Reworking a nanobody against a sigma-70 region 2 domain, one variant at a time

Our target was the RNA polymerase sigma-70 region 2 domain-containing protein from a Bacteroidota bacterium.

Target sequence, numbered sequentially along the chain: MMNQYNDWTDDDTRWVKRELAKRKRLVDELRSFGVDLEDIVQEVSIRVWRGLCRYDPTKASRETWMTRQLEFALRDIRRKIDRGKF

Starting nanobody, numbered the same way: QVQLQESGGGLVQPGGSLRLSCAASGSDFSNNDTGWYRQAPGKQREPVAISLDESYTAYAEPVKGRFTISRDNAQNKVYLQMNSLKPEDTAVYYCWLNEGSKFRTSWGQGTQVTVSS

Predicted starting complex, target first:
Amino acid sequence: MMNQYNDWTDDDTRWVKRELAKRKRLVDELRSFGVDLEDIVQEVSIRVWRGLCRYDPTKASRETWMTRQLEFALRDIRRKIDRGKF
Amino acid sequence: QVQLQESGGGLVQPGGSLRLSCAASGSDFSNNDTGWYRQAPGKQREPVAISLDESYTAYAEPVKGRFTISRDNAQNKVYLQMNSLKPEDTAVYYCWLNEGSKFRTSWGQGTQVTVSS
Repeated sequence: MMNQYNDWTDDDTRWVKRELAKRKRLVDELRSFGVDLEDIVQEVSIRVWRGLCRYDPTKASRETWMTRQLEFALRDIRRKIDRGKF
Repeated sequence: QVQLQESGGGLVQPGGSLRLSCAASGSDFSNNDTGWYRQAPGKQREPVAISLDESYTAYAEPVKGRFTISRDNAQNKVYLQMNSLKPEDTAVYYCWLNEGSKFRTSWGQGTQVTVSS
């Protein structure tokens, strides 16, 4: 069955930006290593979108699922910076 | 080192069509995720289309029904077929490739699409 929750909307982009704004301290830390904010938004958005393509609404709300993907993406960006790969 | 090269951009009238291509070296589209982003003048980059593991596609709402992403794994290319083009589609289009096991996204340099009378 087609997953109707996977199309990306302008609301999803705004959601990503709002969630990053809530995590300003972490985002500022990533930026202090030279990571551009637009790159953070893009990487997070790709991760969240990939997650939505596998989203199961019987297990979590769409927003809960997106939040987990966003948090994983930020952790992964930091790990790449620590390894000198971002 | 992964390298991506877009091609197929150009000037087209509203209602027209273009097919963008993205060729990869240093990695394969097979078994990896890929997609397209675009950046219009004065705007931030925005998502356009995604293709996962060769089996699943999704689109940003403004292009759904008009754009189609596809792969040619034998030639190691991905395409974006753009139909019913509108002036709002004017942007630089970037392909990307994500090697899921490495959590790394590689980007092309972009190809300009201009939709204008």

Everything here, structures and binding effects alike, was computed by models rather than measured, and experiments might say otherwise.

It was through I50D/Y56T that the binder was first modified, and its predicted affinity for the target fell sharply. Both positions sit in CDR2, one of the three loops a nanobody usually binds with. I50 had rested against the target's W49 and R50, while Y56 hydrogen-bonded to the target's N6 and touched its C53. The variant's placement was too uncertain to read new contacts from. One likely problem is that I50D put a charged side chain where a greasy one had met a tryptophan, but with two changes made together we couldn't divide the blame. The starting design remained the best design so far.

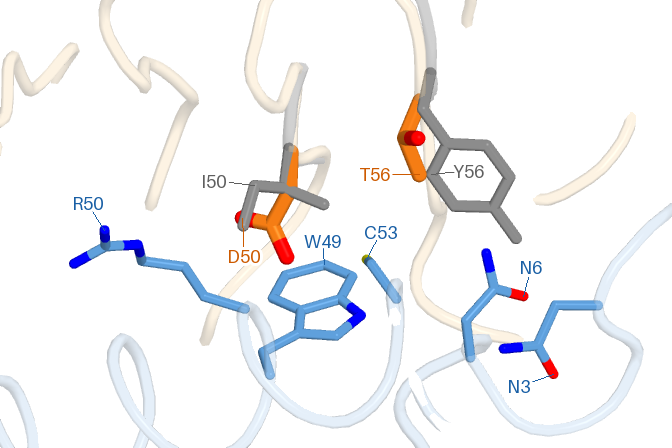
I50D and Y56T laid onto the earlier design's pose, with the old side chains in gray, the new ones in orange and target residues N3, N6, W49, R50 and C53 in blue. Each close-up shows one of several predicted models, with close polar atoms joined by dashes; some don't hold up in repeat predictions, and the text doesn't count them.

Binding strength for the D33E/T105Y variant seemed, by prediction, lower than for the best design so far. D33, in CDR1, had formed a salt bridge with the target's R50. T105, in CDR3, had hydrogen-bonded to the target's E43 and lain against its I46. Again the model gave no placement we could trust. D33E kept the negative charge on a longer side chain, and T105Y swapped a small residue for a bulky one, so crowding may have been the trouble. The two changes weren't separated, and neither was kept.

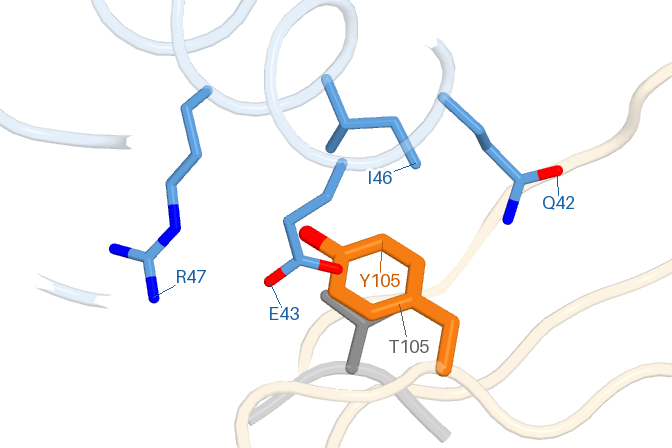
Close-up of T105Y with target residues Q42, E43, I46 and R47.

The binder with D53I/T105E was predicted to be a much weaker hit than the best design so far. D53, in CDR2, had sat just within reach of the target's R54, and D53I removed its negative charge. T105E put a negative charge where threonine had hydrogen-bonded to the target's acidic E43. Repulsion there is a reasonable inference, but the new placement was unreliable and the changes came as a pair. The best design so far was still the starting one.

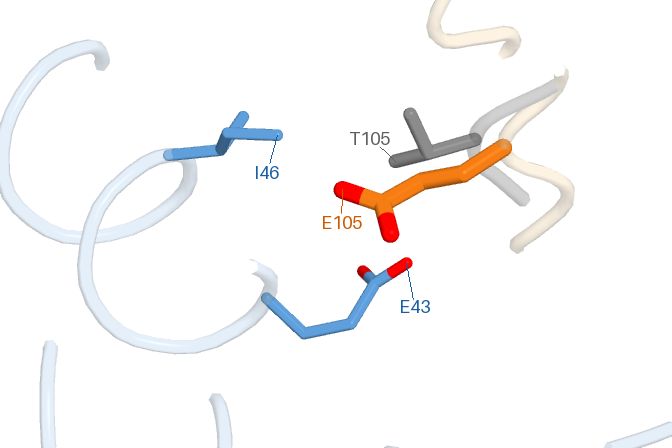
T105E laid onto the earlier design's pose, near target residues E43 and I46.

It was through R104F that the binder was modified next, and its predicted affinity for the target rose. This was a single change in CDR3, so the comparison was clean. R104 had come only loosely near the target's K80, whereas F104 lay against it. Arginine and lysine are both positively charged, so swapping the arginine for a neutral aromatic ring probably eased that meeting. Elsewhere, the binder's R45 settled against the target's E38, and the backbone of G100 hydrogen-bonded to the target's R50. R104F was carried forward in the new best design so far.

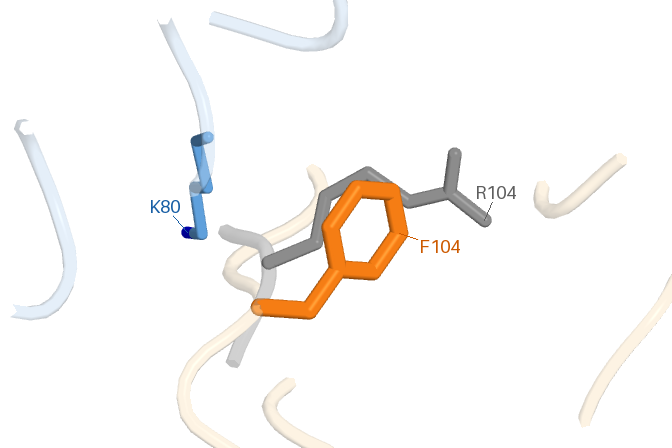
Close-up of R104F with target residue K80.

Binding strength for the E54D/S101D variant seemed, by prediction, higher than for the best design so far. E54 sits in CDR2 and S101 in CDR3, and neither had a steady contact with the target before or after. E54D kept the negative charge on a shorter side chain, and S101D added a new one. The contacts didn't explain the gain, and we couldn't tell which change mattered. Both were carried forward.

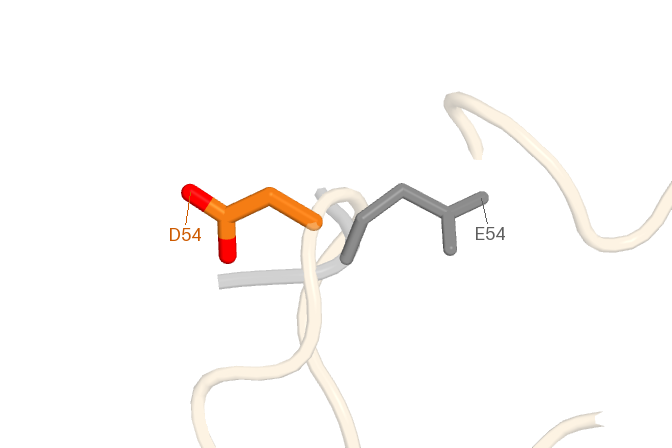
Close-up of E54D, where no target residue is close enough to be drawn.

The binder with Y56R/A58G was predicted to be a stronger hit than the best design so far. Both changes were in CDR2. Y56 had hydrogen-bonded to the target's N3 and N6 and touched C53. R56 instead used its side chain to hydrogen-bond to the backbone of C53, and lay along the target's R54 despite the matching positive charges. A58 had pressed on the target's N6 and W49, and G58 only grazed them. Nearby, the backbone of T57 gained a hydrogen bond to N6. Perhaps the longer, polar arginine made up for the lost tyrosine contacts, but the pair wasn't separated. Both changes were carried forward.

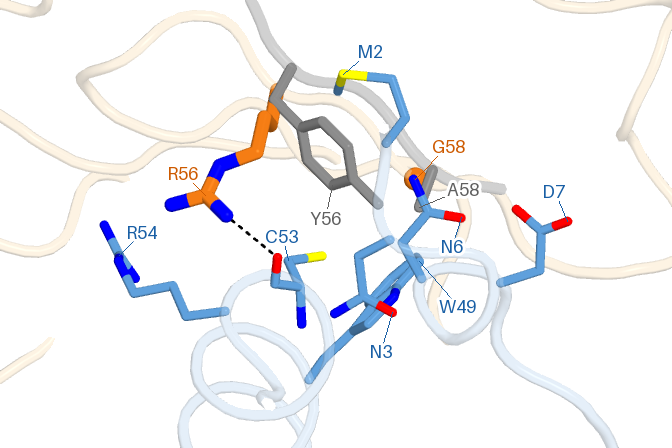
Close-up of Y56R and A58G with target residues M2, N3, N6, D7, W49, C53 and R54.

It was through D53R/T57I/K102A that the binder was modified, and its predicted affinity for the target held steady. In CDR2, D53 had made a salt bridge with the target's R54, and D53R replaced it with a positive charge near both R50 and R54. T57I kept its hydrogen bond to N6, because the binder's backbone makes that bond. K102, in CDR3, had no steady contact to lose. The cost of D53R may have been offset by D54, which now formed its own salt bridge with R54. Nothing was carried forward.

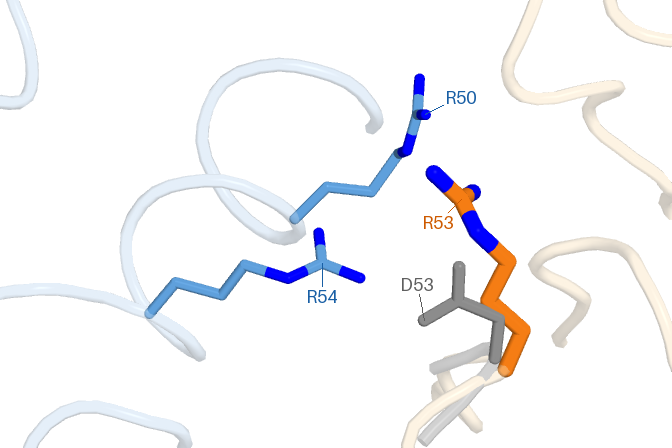
Close-up of D53R with target residues R50 and R54.

Binding strength for the G58Y/N98Q variant seemed, by prediction, level with the best design so far. In CDR2, Y58 reached the target's N3, N6, W49 and C53, and hydrogen-bonded to N6, where glycine had barely made contact. In CDR3, N98 had hydrogen-bonded to the target's R50, and Q98 touched R50 without that bond. Meanwhile the binder's L52 and R56 both lost their contact with R54, and T57 lost its backbone bond to N6. The larger tyrosine may simply have traded one set of contacts for another. The best design so far was unchanged.

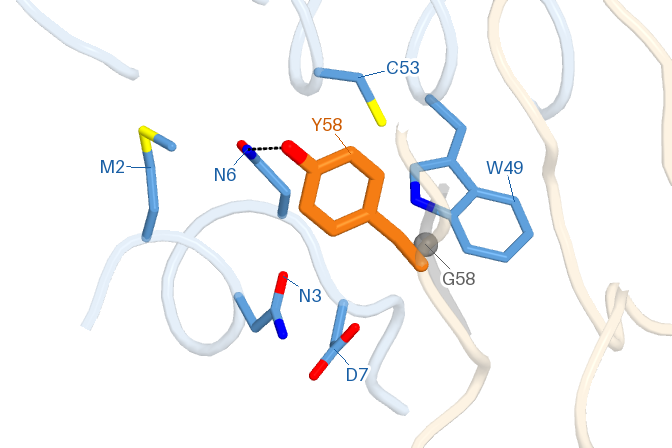
Close-up of G58Y with target residues M2, N3, N6, D7, W49 and C53.

The binder with T57I alone was predicted to be a comparable hit to the best design so far. The backbone at 57 still hydrogen-bonded to the target's N6, which fits the idea that the side chain matters little here. D54 gained a salt bridge with the target's R54, and R56 touched C53, yet the prediction didn't move. The change wasn't adopted.

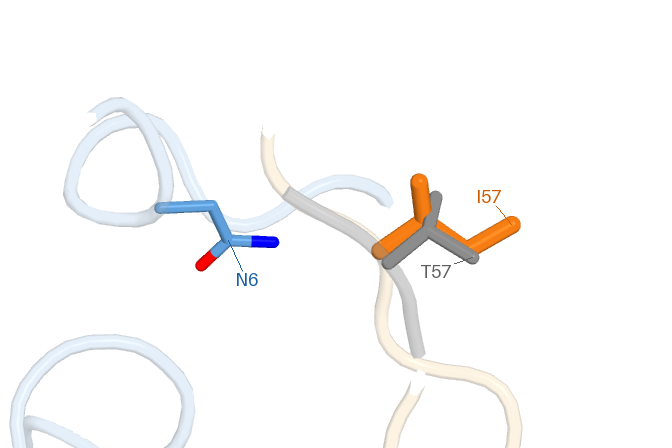
Close-up of T57I with target residue N6.

It was through F103R/T105H that the binder was modified, and its predicted affinity for the target held steady. Both positions are in CDR3. F103 had rested against the target's D76. R103 formed a salt bridge with D76, though it also sat near the positively charged R79. H105 kept the hydrogen bond to E43 and added one to R50. Against that, N98 lost its own bond to R50, and R56 its contact with R54. Gains and losses may have cancelled, and the best design so far stayed in place.

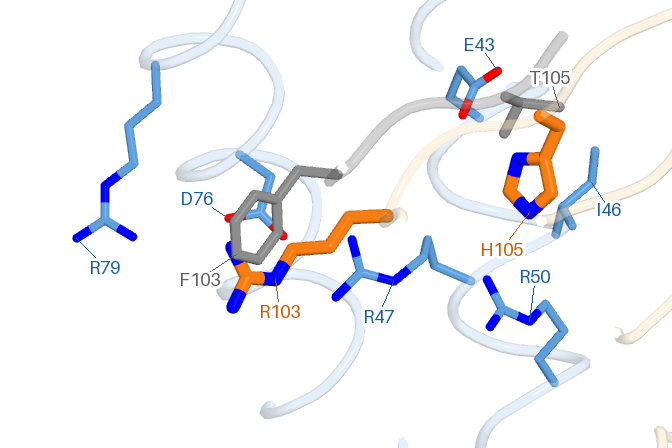
Close-up of F103R and T105H with target residues E43, I46, R47, R50, D76 and R79.

Binding strength for the R56K/T57V/F103Y variant seemed, by prediction, level with the best design so far. K56 touched the target's C53 but lost arginine's hydrogen bond to its backbone. V57 stayed near N6 without the earlier backbone bond. Y103 kept the contact with D76. These were conservative swaps in charge, size or aromaticity, which may be why so little changed. None was carried forward.

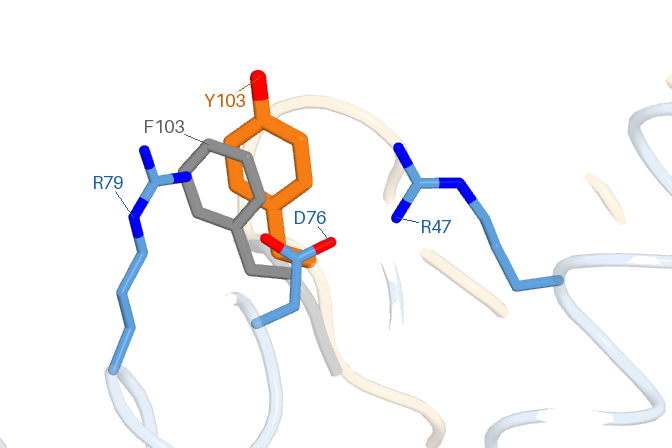
Close-up of F103Y with target residues R47, D76 and R79.

The binder with I50M/Y59N/F103R was predicted to be a comparable hit to the best design so far. M50, also greasy, kept isoleucine's contacts with the target's W49 and R50 and added I46. N59, in CDR2, kept its backbone-to-backbone hydrogen bond with W8 but lost one to D7. R103 now used its backbone to hydrogen-bond to K80. D54 gained a salt bridge with R54 while D33 lost one. With so much shifting at once, no single change could be judged, and the best design so far stood.

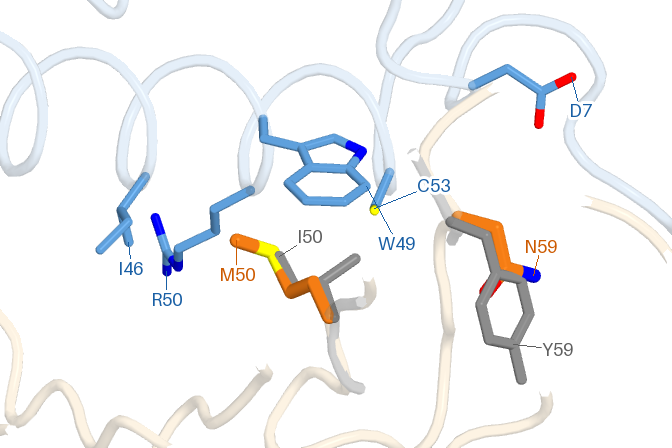
Close-up of I50M and Y59N with target residues D7, I46, W49, R50 and C53.

It was through F103P that the binder was modified, and its predicted affinity for the target held steady. On paper the new contacts looked richer. P103 nestled among the target's I77, K80, I81 and F86, and its backbone hydrogen-bonded to R47. But D33 lost its salt bridge with R54, Y59 lost a backbone bond to D7, and N98 came away from R50. Those losses may have offset a good fit between proline and a greasy patch. The change wasn't kept.

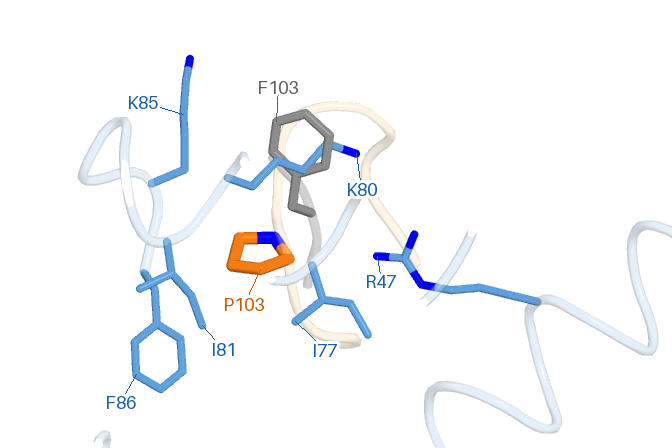
F103P, with the old binder laid onto the new pose, near target residues R47, I77, K80, I81, K85 and F86.

Binding strength for the N98L/F103P/T105A variant seemed, by prediction, higher than for the best design so far. P103 again sat against I77, K80, I81 and F86, now with K85 as well. L98 gave up asparagine's hydrogen bond to R50 and lay against R47 instead. A105 lost threonine's side-chain bond to E43, but its backbone bonded to the same residue. F103P alone had made no difference, so the gain must have needed N98L, T105A or the combination. We couldn't say which. All three were carried forward.

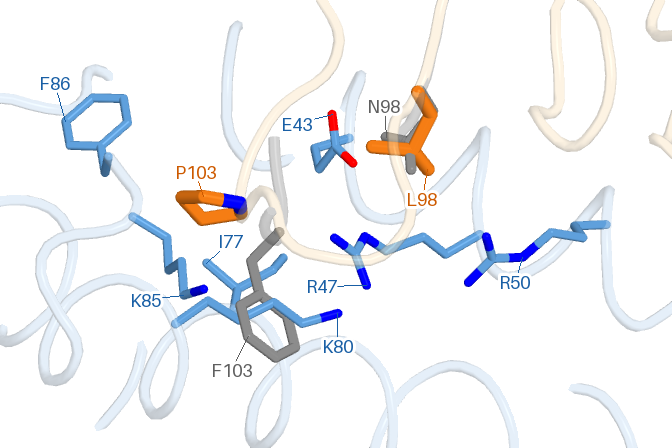
F103P and N98L, with the old binder laid onto the new pose, near target residues E43, R47, R50, I77, K80, K85 and F86.

The binder with G100I/F104R/A105K was predicted to be a much weaker hit than the best design so far. By now F104 was lying against the target's V35, E43, I77 and F86. R104 kept only E43 and F86, adding a salt bridge with D39. K105 made a salt bridge with E43, and I100 lost glycine's backbone bond to K80. So two new salt bridges didn't rescue the variant. Losing the aromatic ring from a partly greasy pocket is a plausible cause, but three changes came together. None was adopted.

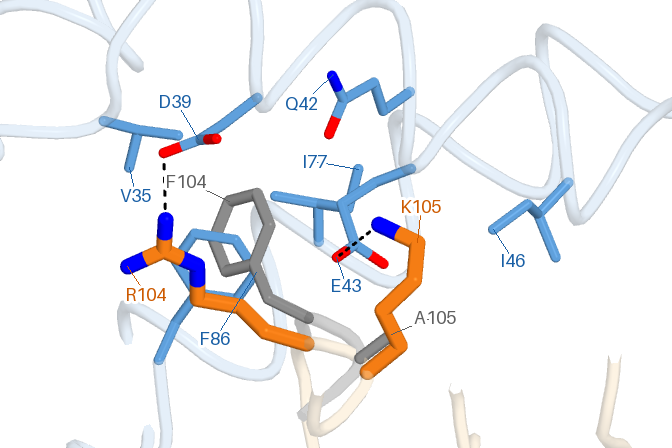
Close-up of F104R and A105K with target residues V35, D39, Q42, E43, I46, I77 and F86.

It was through L52Y/G100H that the binder was modified, and its predicted affinity for the target fell. L52, in CDR2, had rested against the target's R50, C53 and R54. Y52 kept the first two and hydrogen-bonded to the backbone of W49, but lost R54. H100 kept the backbone bond to K80. D54 lost its salt bridge with R54, which may have contributed. The two changes weren't separated, and the best design so far held.

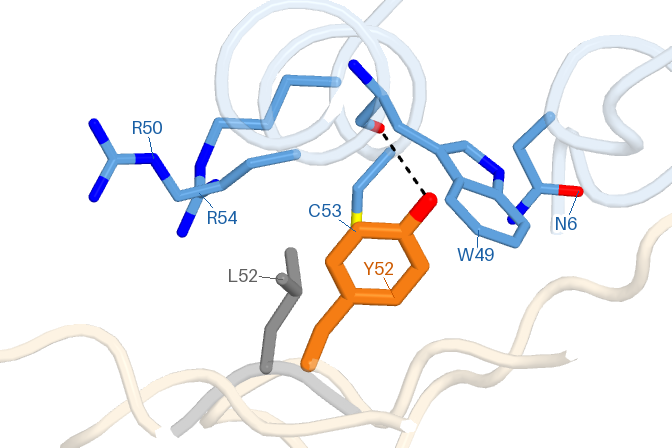
Close-up of L52Y with target residues N6, W49, R50, C53 and R54.

Binding strength for the G58N variant seemed, by prediction, lower than for the best design so far. N58 gained contact with the target's N6 and W49, and hydrogen-bonded to the backbone of N6. But around it D33 came away from R50, L52 from R54 and R56 from C53. The bulkier side chain may have disturbed its neighbors. Glycine stayed.

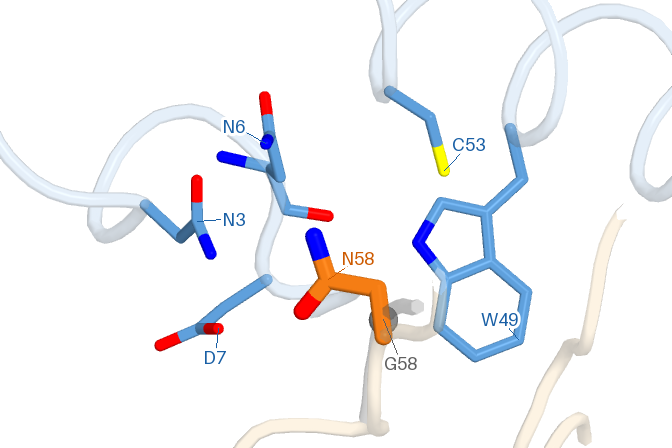
Close-up of G58N with target residues N3, N6, D7, W49 and C53.

That left the variant with N98L/F103P/T105A, built on the earlier gains, as the best overall, predicted to bind far more strongly than the starting design. It carried Y56R, A58G, E54D, N98L, S101D, F103P, R104F and T105A.

Final design: QVQLQESGGGLVQPGGSLRLSCAASGSDFSNNDTGWYRQAPGKQREPVAISLDDSRTGYAEPVKGRFTISRDNAQNKVYLQMNSLKPEDTAVYYCWLLEGDKPFASWGQGTQVTVSS

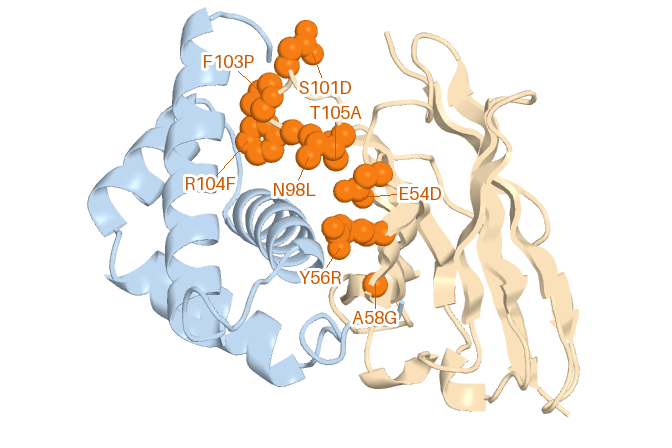
The whole final complex, with the target in pale blue, the binder in pale orange and the side chains that differ from the start as orange spheres.

So what does this target seem to want from a binder? The clearest lesson is at 104, where the predictions favor an aromatic side chain. R104F helped on its own, and in the final model F104 meets the target's V35, E43, I77 and F86. Beside it, 103 is forgiving: arginine, tyrosine and proline all came out level with phenylalanine, and proline then featured in the winning combination. Position 105 seems to prefer something small. Tyrosine, glutamate and lysine each appeared in variants that lost, though never alone, while histidine was tolerated.

In CDR2, the predictions favor a greasy residue at 50, facing the target's W49 and R50. Methionine was tolerated there, and aspartate appeared in a large loss. Leucine at 52 looks worth keeping, though its only replacement was tested alongside another change. Glycine at 58 looks better than asparagine, while tyrosine came out level in a paired test. At 57 the side chain hardly seems to matter.

Acidic residues suit the target's basic R50, R54 and K85, which D33, D53, D54 and D101 meet in the final model. No single one proved essential, since D53R was tolerated in a mixed variant. Framework contacts such as K64 with the target's D7, and P47 with W8 and W49, were never varied, so their worth is untested.

As for what to avoid, the predictions advise against a charge in place of the greasy residue at 50, arginine at 104, and bulk or charge at 105. They also caution against counting contacts: several variants gained hydrogen bonds or salt bridges and still came out level or worse.